How does an antibody grip a surface where opposite charges lie among nonpolar side chains? This site, on a NIPSNAP domain-containing protein from a Gemmatimonadota bacterium, spans helices and strands and mixes arginines with acidic and aromatic residues. Any group buried against it must make up for the water it displaces.

The target sequence: MMFRIRRYQVVPSKTEAFNDFFLTRLFPVQKRYGARLVGRFQTDDGLQIMAVWVYRSFDHYREVQSLVAEDADSIAAQEYRRQELDPLFTETDESFMTSTVPMALTELSHLEA

The starting antibody Fv, each chain numbered sequentially: VH: DVQLQESGPSLVKPSQTLSLTCSVTGDSKTNDDWSWIRKFPGNRLEYMGYVDDDGAKNYNPSLKSRISITRDTSKNQYYLDLNSVTTEDTATYYCANDFLRYWGQGTLVTVSA VL: DIVLTQSPATLSVTPGNSVSLSCRASQSVEKSLHWYQQKSHESPRLLIKFSSKLESGIPSRFSGSGSGTDFTLSINSVETEDFGMYFCQQSNMYPFTFGGGTKLEIK

Co-folded model of the target and the binder:
């Protein structure tokens, strides 16, 4: 398994717009082609966002991104962002990582009572 | 088809910043990673890093404190800045995209006093 | 970083004969290994992606095989245009790495 981490420095006042755009326009297309979201997190002020995705391998990630790039909903979403929402962030980066622990130890569902 | 061409100075002095431009022409590109690779004397190749269409960056950890890769979509260009160069940075520098499918012609940069 | 070791460093062959080039990874890269050709004064050209998938426009005399740590590029009936440097490259783990190359020269 390979994890893709993206980080964003969010334009002040754009956090809600970015989160809504992600949830309604980006995530559904990514999920359609097999990208799996581990989580998407923000700082308390909303000015830094981190998303963690998981893939079988880097090559799986490449395949997913190629399919997303050709998807009509993705193309429309990017045009909408450019016309109506940008700038959403001032800087972004990404890195690719492997897990140091078995996924069973993450146990996210066990924190809810 | 995509065509890439590197440009910039062929000689840089130690401690200065090496700055190169990749000019891109050809068919439209989607979901592309804009990479820099260098080839040292003796045929050793090193992947330096990339910037994607959102401006997300991923740099080789060996260069992370010295490297910056940026883009200007209005000019269809992207750039490499490598700070604090030494003679060990003497290499032929290539830009590439589509996960290293398309490469520029390469430009030799010599770092010498 | 994953180290890719290519052998032999130089391979001399008479045109019409077949050759095999080796790439060995320091740890498993599964099938995420790619092969490039680089002729003098040219940029690298992608030949084989994902161990065995021939890139569009590349002659069918080129083929690749392997998985895990041991990979082979085969050239069936070498032509004079085939001599030059050959590099393997892995994309299983960041940072991406390249092998040291094999020089294919005409005997």
């Amino acid at each position: 398994m390979m994890f893709r981490i993206r980080r964003y420095q969010v334009v002040p006042s754009k956090t809600e717009a970015f989160n809504d755009f992600f949830l309604t326009r980006l995530f559904p297309v990514q999920k359609r082609y097999g990208a799996r979201l581990v989580g998407r997190f923000q700082t308390d002020d909303g000015l830094q966002i981190m998303a963690v995705w998981v893939y079988r391998s880097f090559d799986h990630y490449r395949e997913v991104q190629s399919l997303v790039a050709e998807d009509a909903d993705s193309i429309a979403a990017q045009e909408y962002r450019r016309q109506e929402l940008d700038p959403l962030f001032t800087e972004t980066d990404e890195s690719f990582m492997t897990s140091t622990v078995p996924m069973a130890l993450t146990e996210l569902s066990h924190l809810e009572a | 088809d995509v065509q890439l061409q590197e440009s910039g100075p062929s000689l840089v002095k130690p401690s200065q910043t090496l700055s190169l431009t990749c000019s891109v022409t050809g068919d439209s590109k989607t979901n592309d990673d804009w990479s820099w690779i260098r080839k040292f004397p003796g045929n050793r190749l090193e992947y330096m890093g990339y910037v994607d269409d959102d401006g997300a960056k991923n740099y080789n950890p060996s260069l992370k404190s010295r490297i910056s890769i940026t883009r200007d979509t209005s000019k269809n260009q992207y750039y490499l800045d490598l700070n604090s160069v030494t003679t060990e940075d003497t290499a032929t520098y290539y830009c590439a995209n589509d996960f290293l499918r398309y490469w520029g012609q390469g430009t030799l940069v010599t770092v010498s006093a | 970083d994953i180290v890719l070791t290519q052998s032999p460093a130089t391979l001399s062959v008479t045109p019409g004969n077949s050759v095999s080039l080796s790439c060995r990874a320091s740890q498993s890269v599964e099938k995420s290994l790619h092969w490039y050709q680089q002729k003098s004064h040219e940029s690298p050209r992608l030949l084989i992606k994902f161990s065995s998938k021939l890139e569009s426009g590349i002659p069918s005399r080129f083929s690749g095989s392997g998985s895990g740590t041991d990979f082979t590029l085969s050239i069936n009936s070498v032509e004079t245009e085939d001599f030059g440097m050959y590099f393997c490259q892995q994309s299983n783990m960041y940072p991406f790495t390249f092998g040291g190359g094999t020089k294919l020269e005409i005997k």

All structures and changes in binding here come from computational modelling, not experiment. Each variant is made from, and compared with, the best design so far, called the template.

What happens with heavy-chain p.Ala56Glu, in CDR-H2?

Result: It is a far poorer predicted binder, with no reliable placement on the target. Ala56 rests against target Thr92 and Asp93. Glutamate probably brings too much bulk and negative charge beside Asp93 and Glu94.

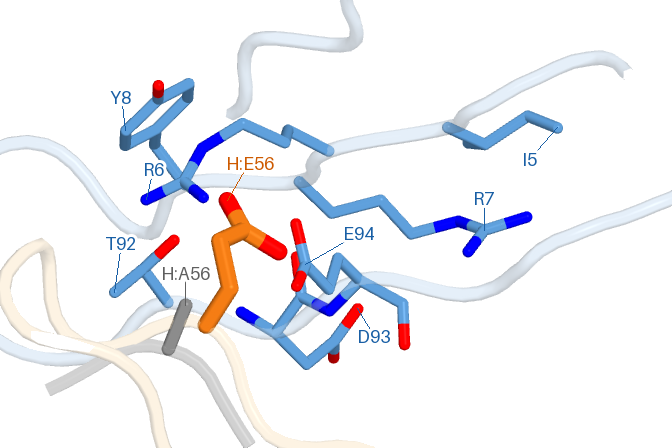
Heavy-chain p.Ala56Glu overlaid on the template's pose near target Thr92, Asp93 and Glu94, with old side chains gray, new ones orange and target residues blue. Throughout, dashed lines are the polar contacts of just the one model drawn; the text follows the consensus of the predictions, so the two can differ.

How does heavy-chain p.Thr30Met, in CDR-H1, fare?

Result: Predicted binding is about the same. Thr30 only grazes target Ala69, and methionine finds no lasting partner, so its longer nonpolar chain apparently goes unused.

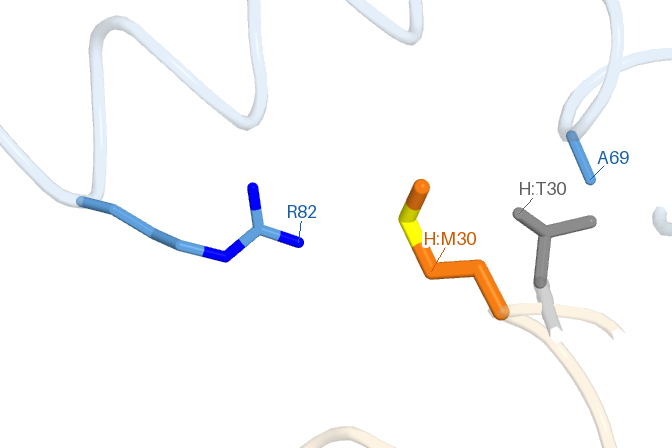
Heavy-chain p.Thr30Met near target Ala69 and Arg82.

What about heavy-chain p.Tyr50Thr + p.Asp98Asn + p.Phe99Lys?

Result: The combination is a far poorer predicted binder, and its pose is uncertain. In the template, Tyr50 hydrogen-bonds to target Glu94, Asp98 skims Arg62, and Phe99 lies against Phe58 and Arg62. Lysine could repel that arginine, but the three effects cannot be separated.

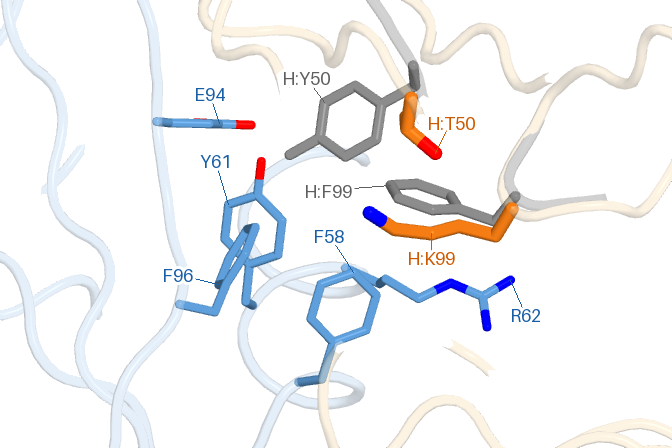
Heavy-chain p.Phe99Lys and p.Tyr50Thr overlaid on the template's pose near target Phe58, Arg62 and Glu94.

And heavy-chain p.Tyr50Gln + p.Asp52Tyr + p.Phe99Glu?

Result: This too is a far poorer predicted binder that cannot be placed with confidence. It gives up the aromatic rings at 50 and 99 and the salt bridge from Asp52 to target Arg6. Any of these losses could matter.

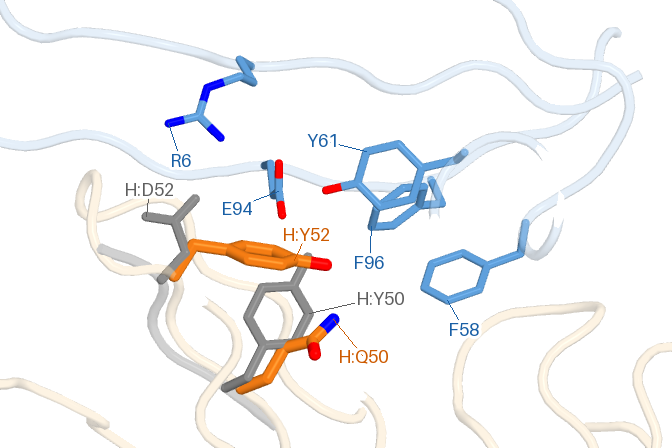
Heavy-chain p.Asp52Tyr and p.Tyr50Gln overlaid on the template's pose near target Arg6 and Glu94.

What does one added methyl group do in light-chain p.Ser32Thr?

Result: It gives a better predicted binder, which becomes the template. In CDR-L1, serine's hydrogen bond to target Asp59 gives way to close packing by threonine. Elsewhere, heavy-chain Asp54 gains a backbone hydrogen bond to target Thr92, while heavy-chain Phe99 leaves target Phe58. The branched side chain may seat the whole antibody a little differently.

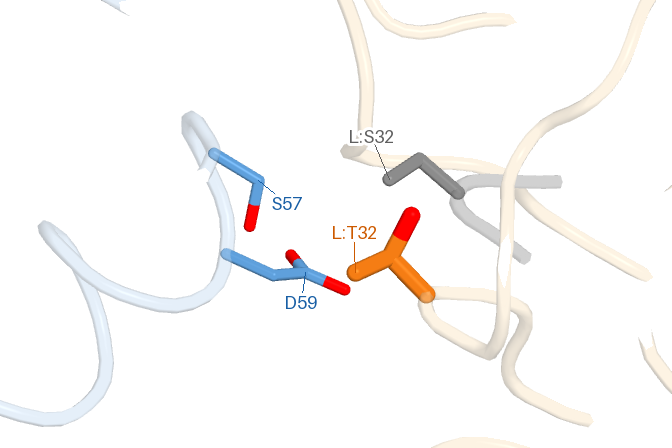
Light-chain p.Ser32Thr near target Ser57 and Asp59.

Where does heavy-chain p.Leu100Asp, in CDR-H3, lead?

Result: The variant is a poorer predicted binder. Neither residue holds a steady contact with the target, so contacts do not explain the loss.

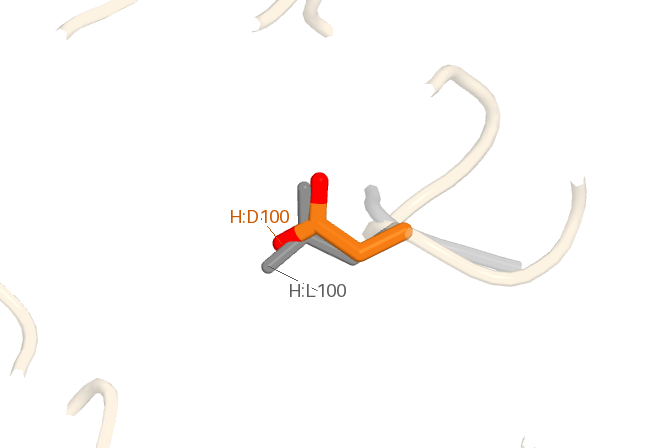
Heavy-chain p.Leu100Asp, with the old binder overlaid on the new pose and no target residue close enough to draw.

How does the site respond to heavy-chain p.Asn31Arg + p.Gly55Arg + p.Lys57Arg?

Result: A far poorer predicted binder emerges, without a dependable pose. Template Asn31 lies against target Gln78, while Gly55 and Lys57 brush Thr92 and Glu94. Three large cations may crowd a region that already holds target arginines, though none is tested alone.

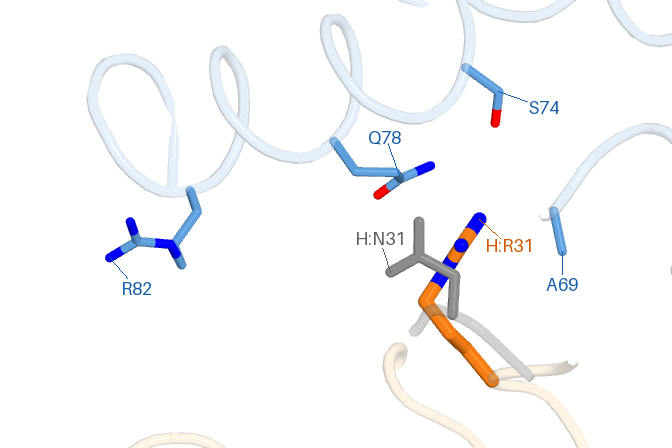
Heavy-chain p.Asn31Arg near target Ala69, Ser74, Gln78 and Arg82.

What follows from heavy-chain p.Tyr50Pro + p.Asp53Asn + p.Asp54Glu?

Result: It is a comparable predicted binder, so the template stays. Proline loses the hydrogen bond to target Glu94, but heavy-chain Asn58 supplies one. Asn53 trades a salt bridge with target Arg82 for a backbone hydrogen bond to Arg81. Glu54 keeps the bridge to Arg6, loses the one to Arg81 and reaches Tyr8. Gains and losses may cancel, and Tyr50 is replaceable in this setting.

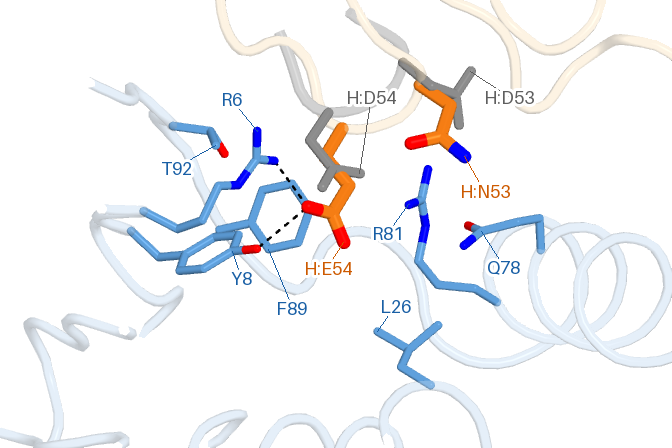
Heavy-chain p.Asp54Glu and p.Asp53Asn near target Arg6, Tyr8, Arg81 and Phe89.

What of heavy-chain p.Lys29Ser + p.Leu100Arg together with light-chain p.Lys31Ser?

Result: This is a better predicted binder, and all three mutations enter the template. Arg100 forms a salt bridge with target Glu70 and a hydrogen bond to the Ala69 backbone, where leucine had no steady partner. Light-chain Ser31 adds a hydrogen bond to target Asp59, while heavy-chain position 29 stays peripheral. Reaching Glu70 with a positive charge would fit the earlier cost of aspartate at 100, but the credit belongs to the set.

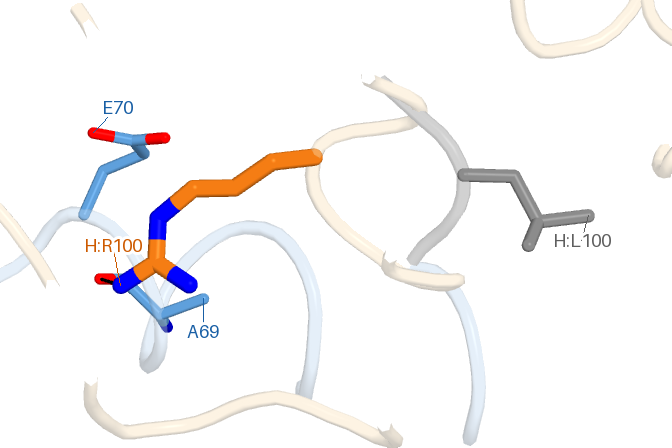
Heavy-chain p.Leu100Arg near target Ala69 and Glu70, with the old binder overlaid on the new pose.

How about heavy-chain p.Asn31Val + p.Asp52Asn with light-chain p.Phe50Trp?

Result: The outcome is a far poorer predicted binder with an unresolved pose. Valine cannot make Asn31's side-chain hydrogen bonds, and Asn31 has one with target Ser74. Asparagine lacks Asp52's charge for target Arg6, and tryptophan enlarges a ring already against Arg62 and Glu63. Each is a plausible cause.

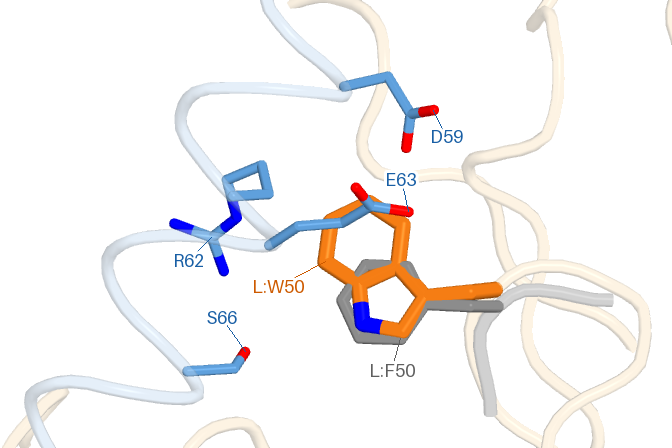
Light-chain p.Phe50Trp overlaid on the template's pose near target Asp59, Arg62, Glu63 and Ser66.

What does an extra methylene do in heavy-chain p.Asp33Glu?

Result: It makes a better predicted binder and is carried forward. Both CDR-H1 acids form a salt bridge with target Arg62, and both sit near the like charge of Glu94. The longer arm may allow a more relaxed geometry. Heavy-chain Asp54 also gains a hydrogen bond to target Tyr8, though some packing elsewhere is lost.

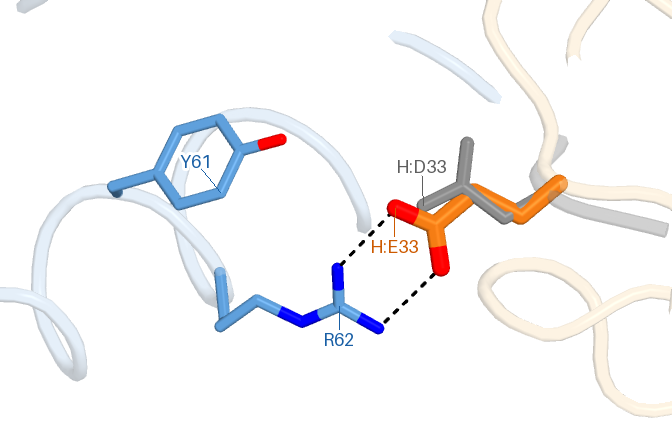
Heavy-chain p.Asp33Glu near target Tyr61 and Arg62.

What happens with light-chain p.Phe50Asn, in CDR-L2?

Result: It is a far poorer predicted binder. Phenylalanine covers target Arg62, Glu63 and Ser66, whereas asparagine just grazes Asp59. Heavy-chain Asp54 also loses target Tyr8. Even polar helix residues expose carbon surface, and a broad ring probably covers it much better than a short amide.

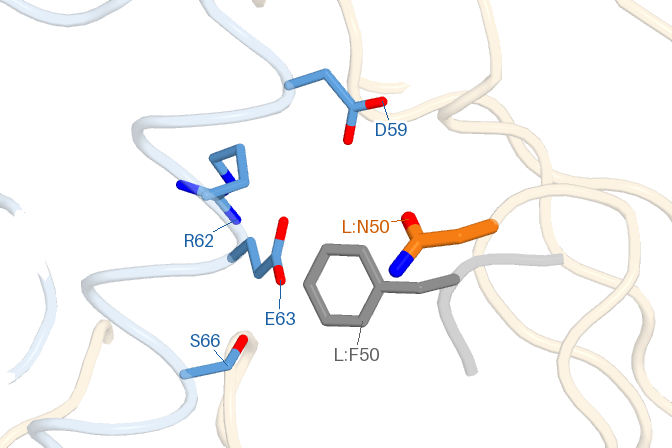
Light-chain p.Phe50Asn near target Asp59, Arg62, Glu63 and Ser66.

How does removing a hydroxyl with light-chain p.Ser31Ala play out?

Result: The variant is an equivalent predicted binder. Ser31 now makes a backbone hydrogen bond to target Asp59, while alanine touches it only lightly. That bond and the hydroxyl appear to contribute little.

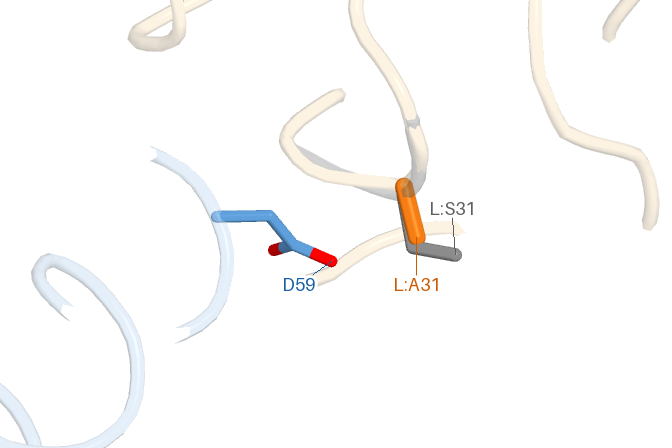
Light-chain p.Ser31Ala beside target Asp59.

What comes of heavy-chain p.Asp54Trp, in CDR-H2?

Result: Tryptophan makes a poorer predicted binder. Aspartate forms salt bridges with target Arg6 and Arg81 and a hydrogen bond with Tyr8. The indole gives these up while spreading across both arginines, Phe21, Leu26, Gln78 and Phe89. The added packing may not repay burying those arginines without a polar partner.

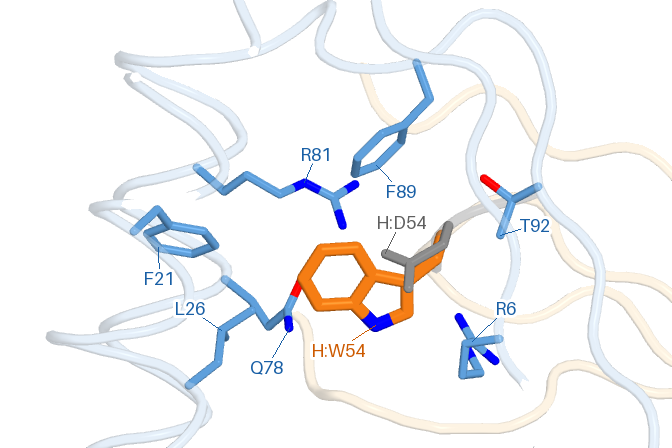
Heavy-chain p.Asp54Trp among target Arg6, Phe21, Leu26, Arg81 and Phe89.

And at the same position, heavy-chain p.Asp54Ser?

Result: It is neither a better nor a poorer predicted binder. Serine loses both salt bridges but hydrogen-bonds to target Arg81, stays against Phe89 and keeps the backbone bond to Thr92. Charge therefore seems optional, and tryptophan's problem is more likely its nonpolar bulk.

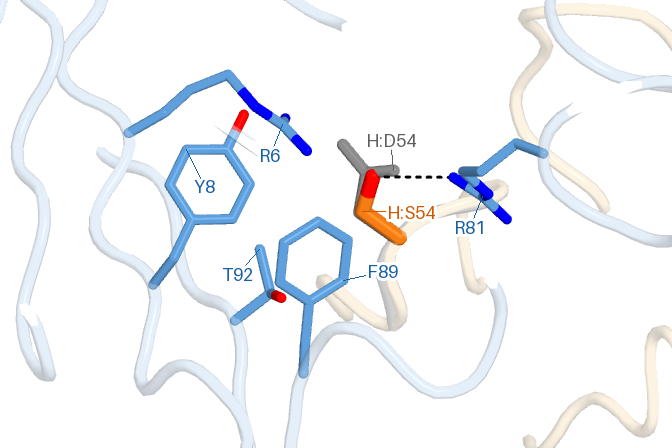
Heavy-chain p.Asp54Ser near target Arg6, Tyr8, Arg81, Phe89 and Thr92.

How does heavy-chain p.Ser28Leu, in CDR-H1, compare?

Result: Predicted binding hardly moves. Both residues merely skim the target around Ile75 and Arg82. Neighboring heavy-chain residues gain contacts with target Ala69 and Leu26, perhaps offset by lost hydrogen bonds to Tyr8 and Asp59 elsewhere.

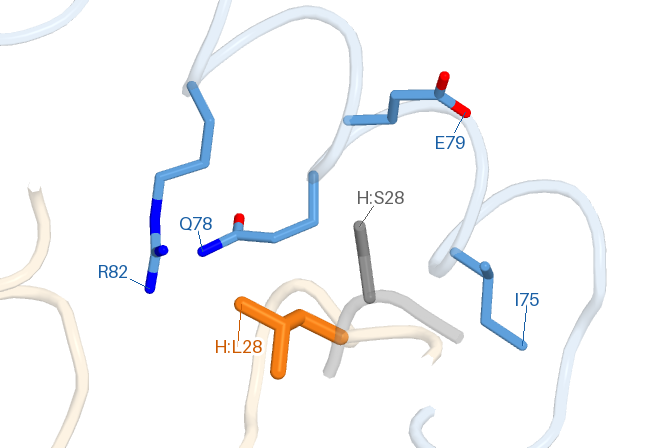
Heavy-chain p.Ser28Leu near target Ile75, Gln78, Glu79 and Arg82.

What is the effect of light-chain p.Phe96Arg, in CDR-L3?

Result: This is a poorer predicted binder. A ring resting against target Arg62 becomes a positive charge beside it, and light-chain Tyr94 loses its hydrogen bond to that arginine. Repulsion is a likely reason.

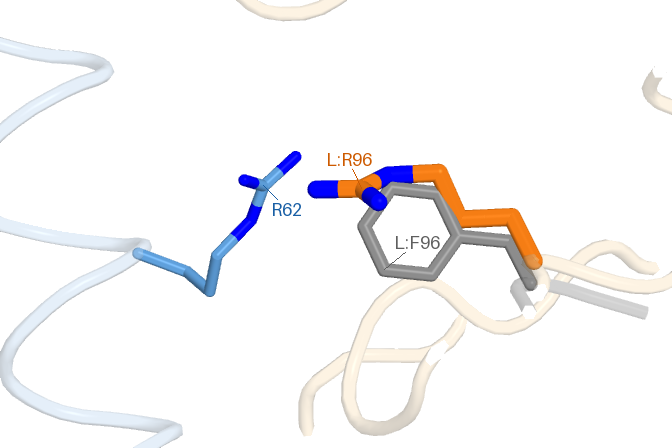
Light-chain p.Phe96Arg beside target Arg62.

What about heavy-chain p.Asp98Ser, in CDR-H3?

Result: Serine yields a similar predicted binder, and the template stays. Either residue makes only glancing contact with target Arg62, which suggests that this aspartate adds little. Elsewhere, heavy-chain Ser29 gains a hydrogen bond to target Glu79 as light-chain Tyr94 loses one to Arg62.

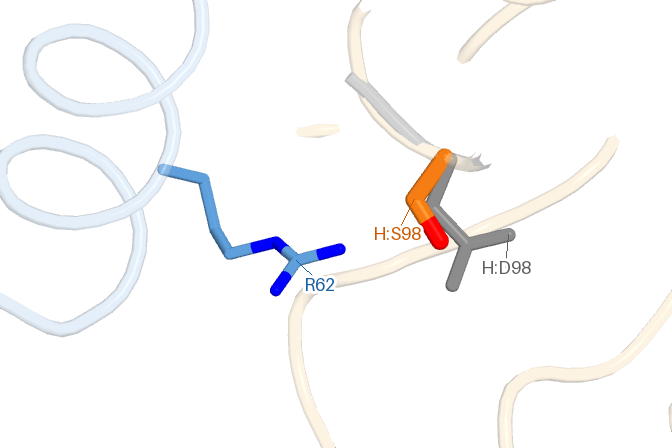
Heavy-chain p.Asp98Ser near target Arg62.

The best design overall carries heavy-chain p.Lys29Ser + p.Asp33Glu + p.Leu100Arg and light-chain p.Lys31Ser + p.Ser32Thr. It is a far better predicted binder than the start, with a confidently modelled interface.

Its sequence: VH: DVQLQESGPSLVKPSQTLSLTCSVTGDSSTNDEWSWIRKFPGNRLEYMGYVDDDGAKNYNPSLKSRISITRDTSKNQYYLDLNSVTTEDTATYYCANDFRRYWGQGTLVTVSA VL: DIVLTQSPATLSVTPGNSVSLSCRASQSVESTLHWYQQKSHESPRLLIKFSSKLESGIPSRFSGSGSGTDFTLSINSVETEDFGMYFCQQSNMYPFTFGGGTKLEIK

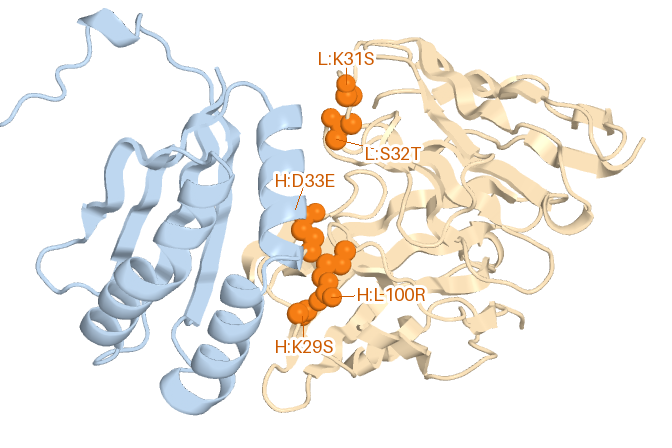
The final complex, with the target pale blue, the binder pale orange and side chains that differ from the start as orange spheres.

So what does this target want? Around its Arg62, the predictions favor acid and aromatic rings: heavy-chain Glu33 for the salt bridge, with light-chain Phe50 and Phe96 for cover. Heavy-chain Phe99 joins them, though it is never changed alone. At target Asp59, they favor light-chain Thr32, which in the final model both hydrogen-bonds there and touches Arg62. Heavy-chain Arg100 is favored as part of a set, and finally rests against target Ala69 without its Glu70 salt bridge.

On the strands, the predictions favor a small heavy-chain Ala56 and a modest polar residue at heavy-chain 54, charged or not. Heavy-chain Asp52, paired with target Arg6, seems worth keeping, although it is only replaced in combinations. Heavy-chain 28, 30 and 98 and light-chain 31 tolerate the single changes tried.

The predictions argue against acids at heavy-chain 56 and 100, a bulky ring at heavy-chain 54, a short amide at light-chain 50, and a positive charge at light-chain 96, facing target Arg62.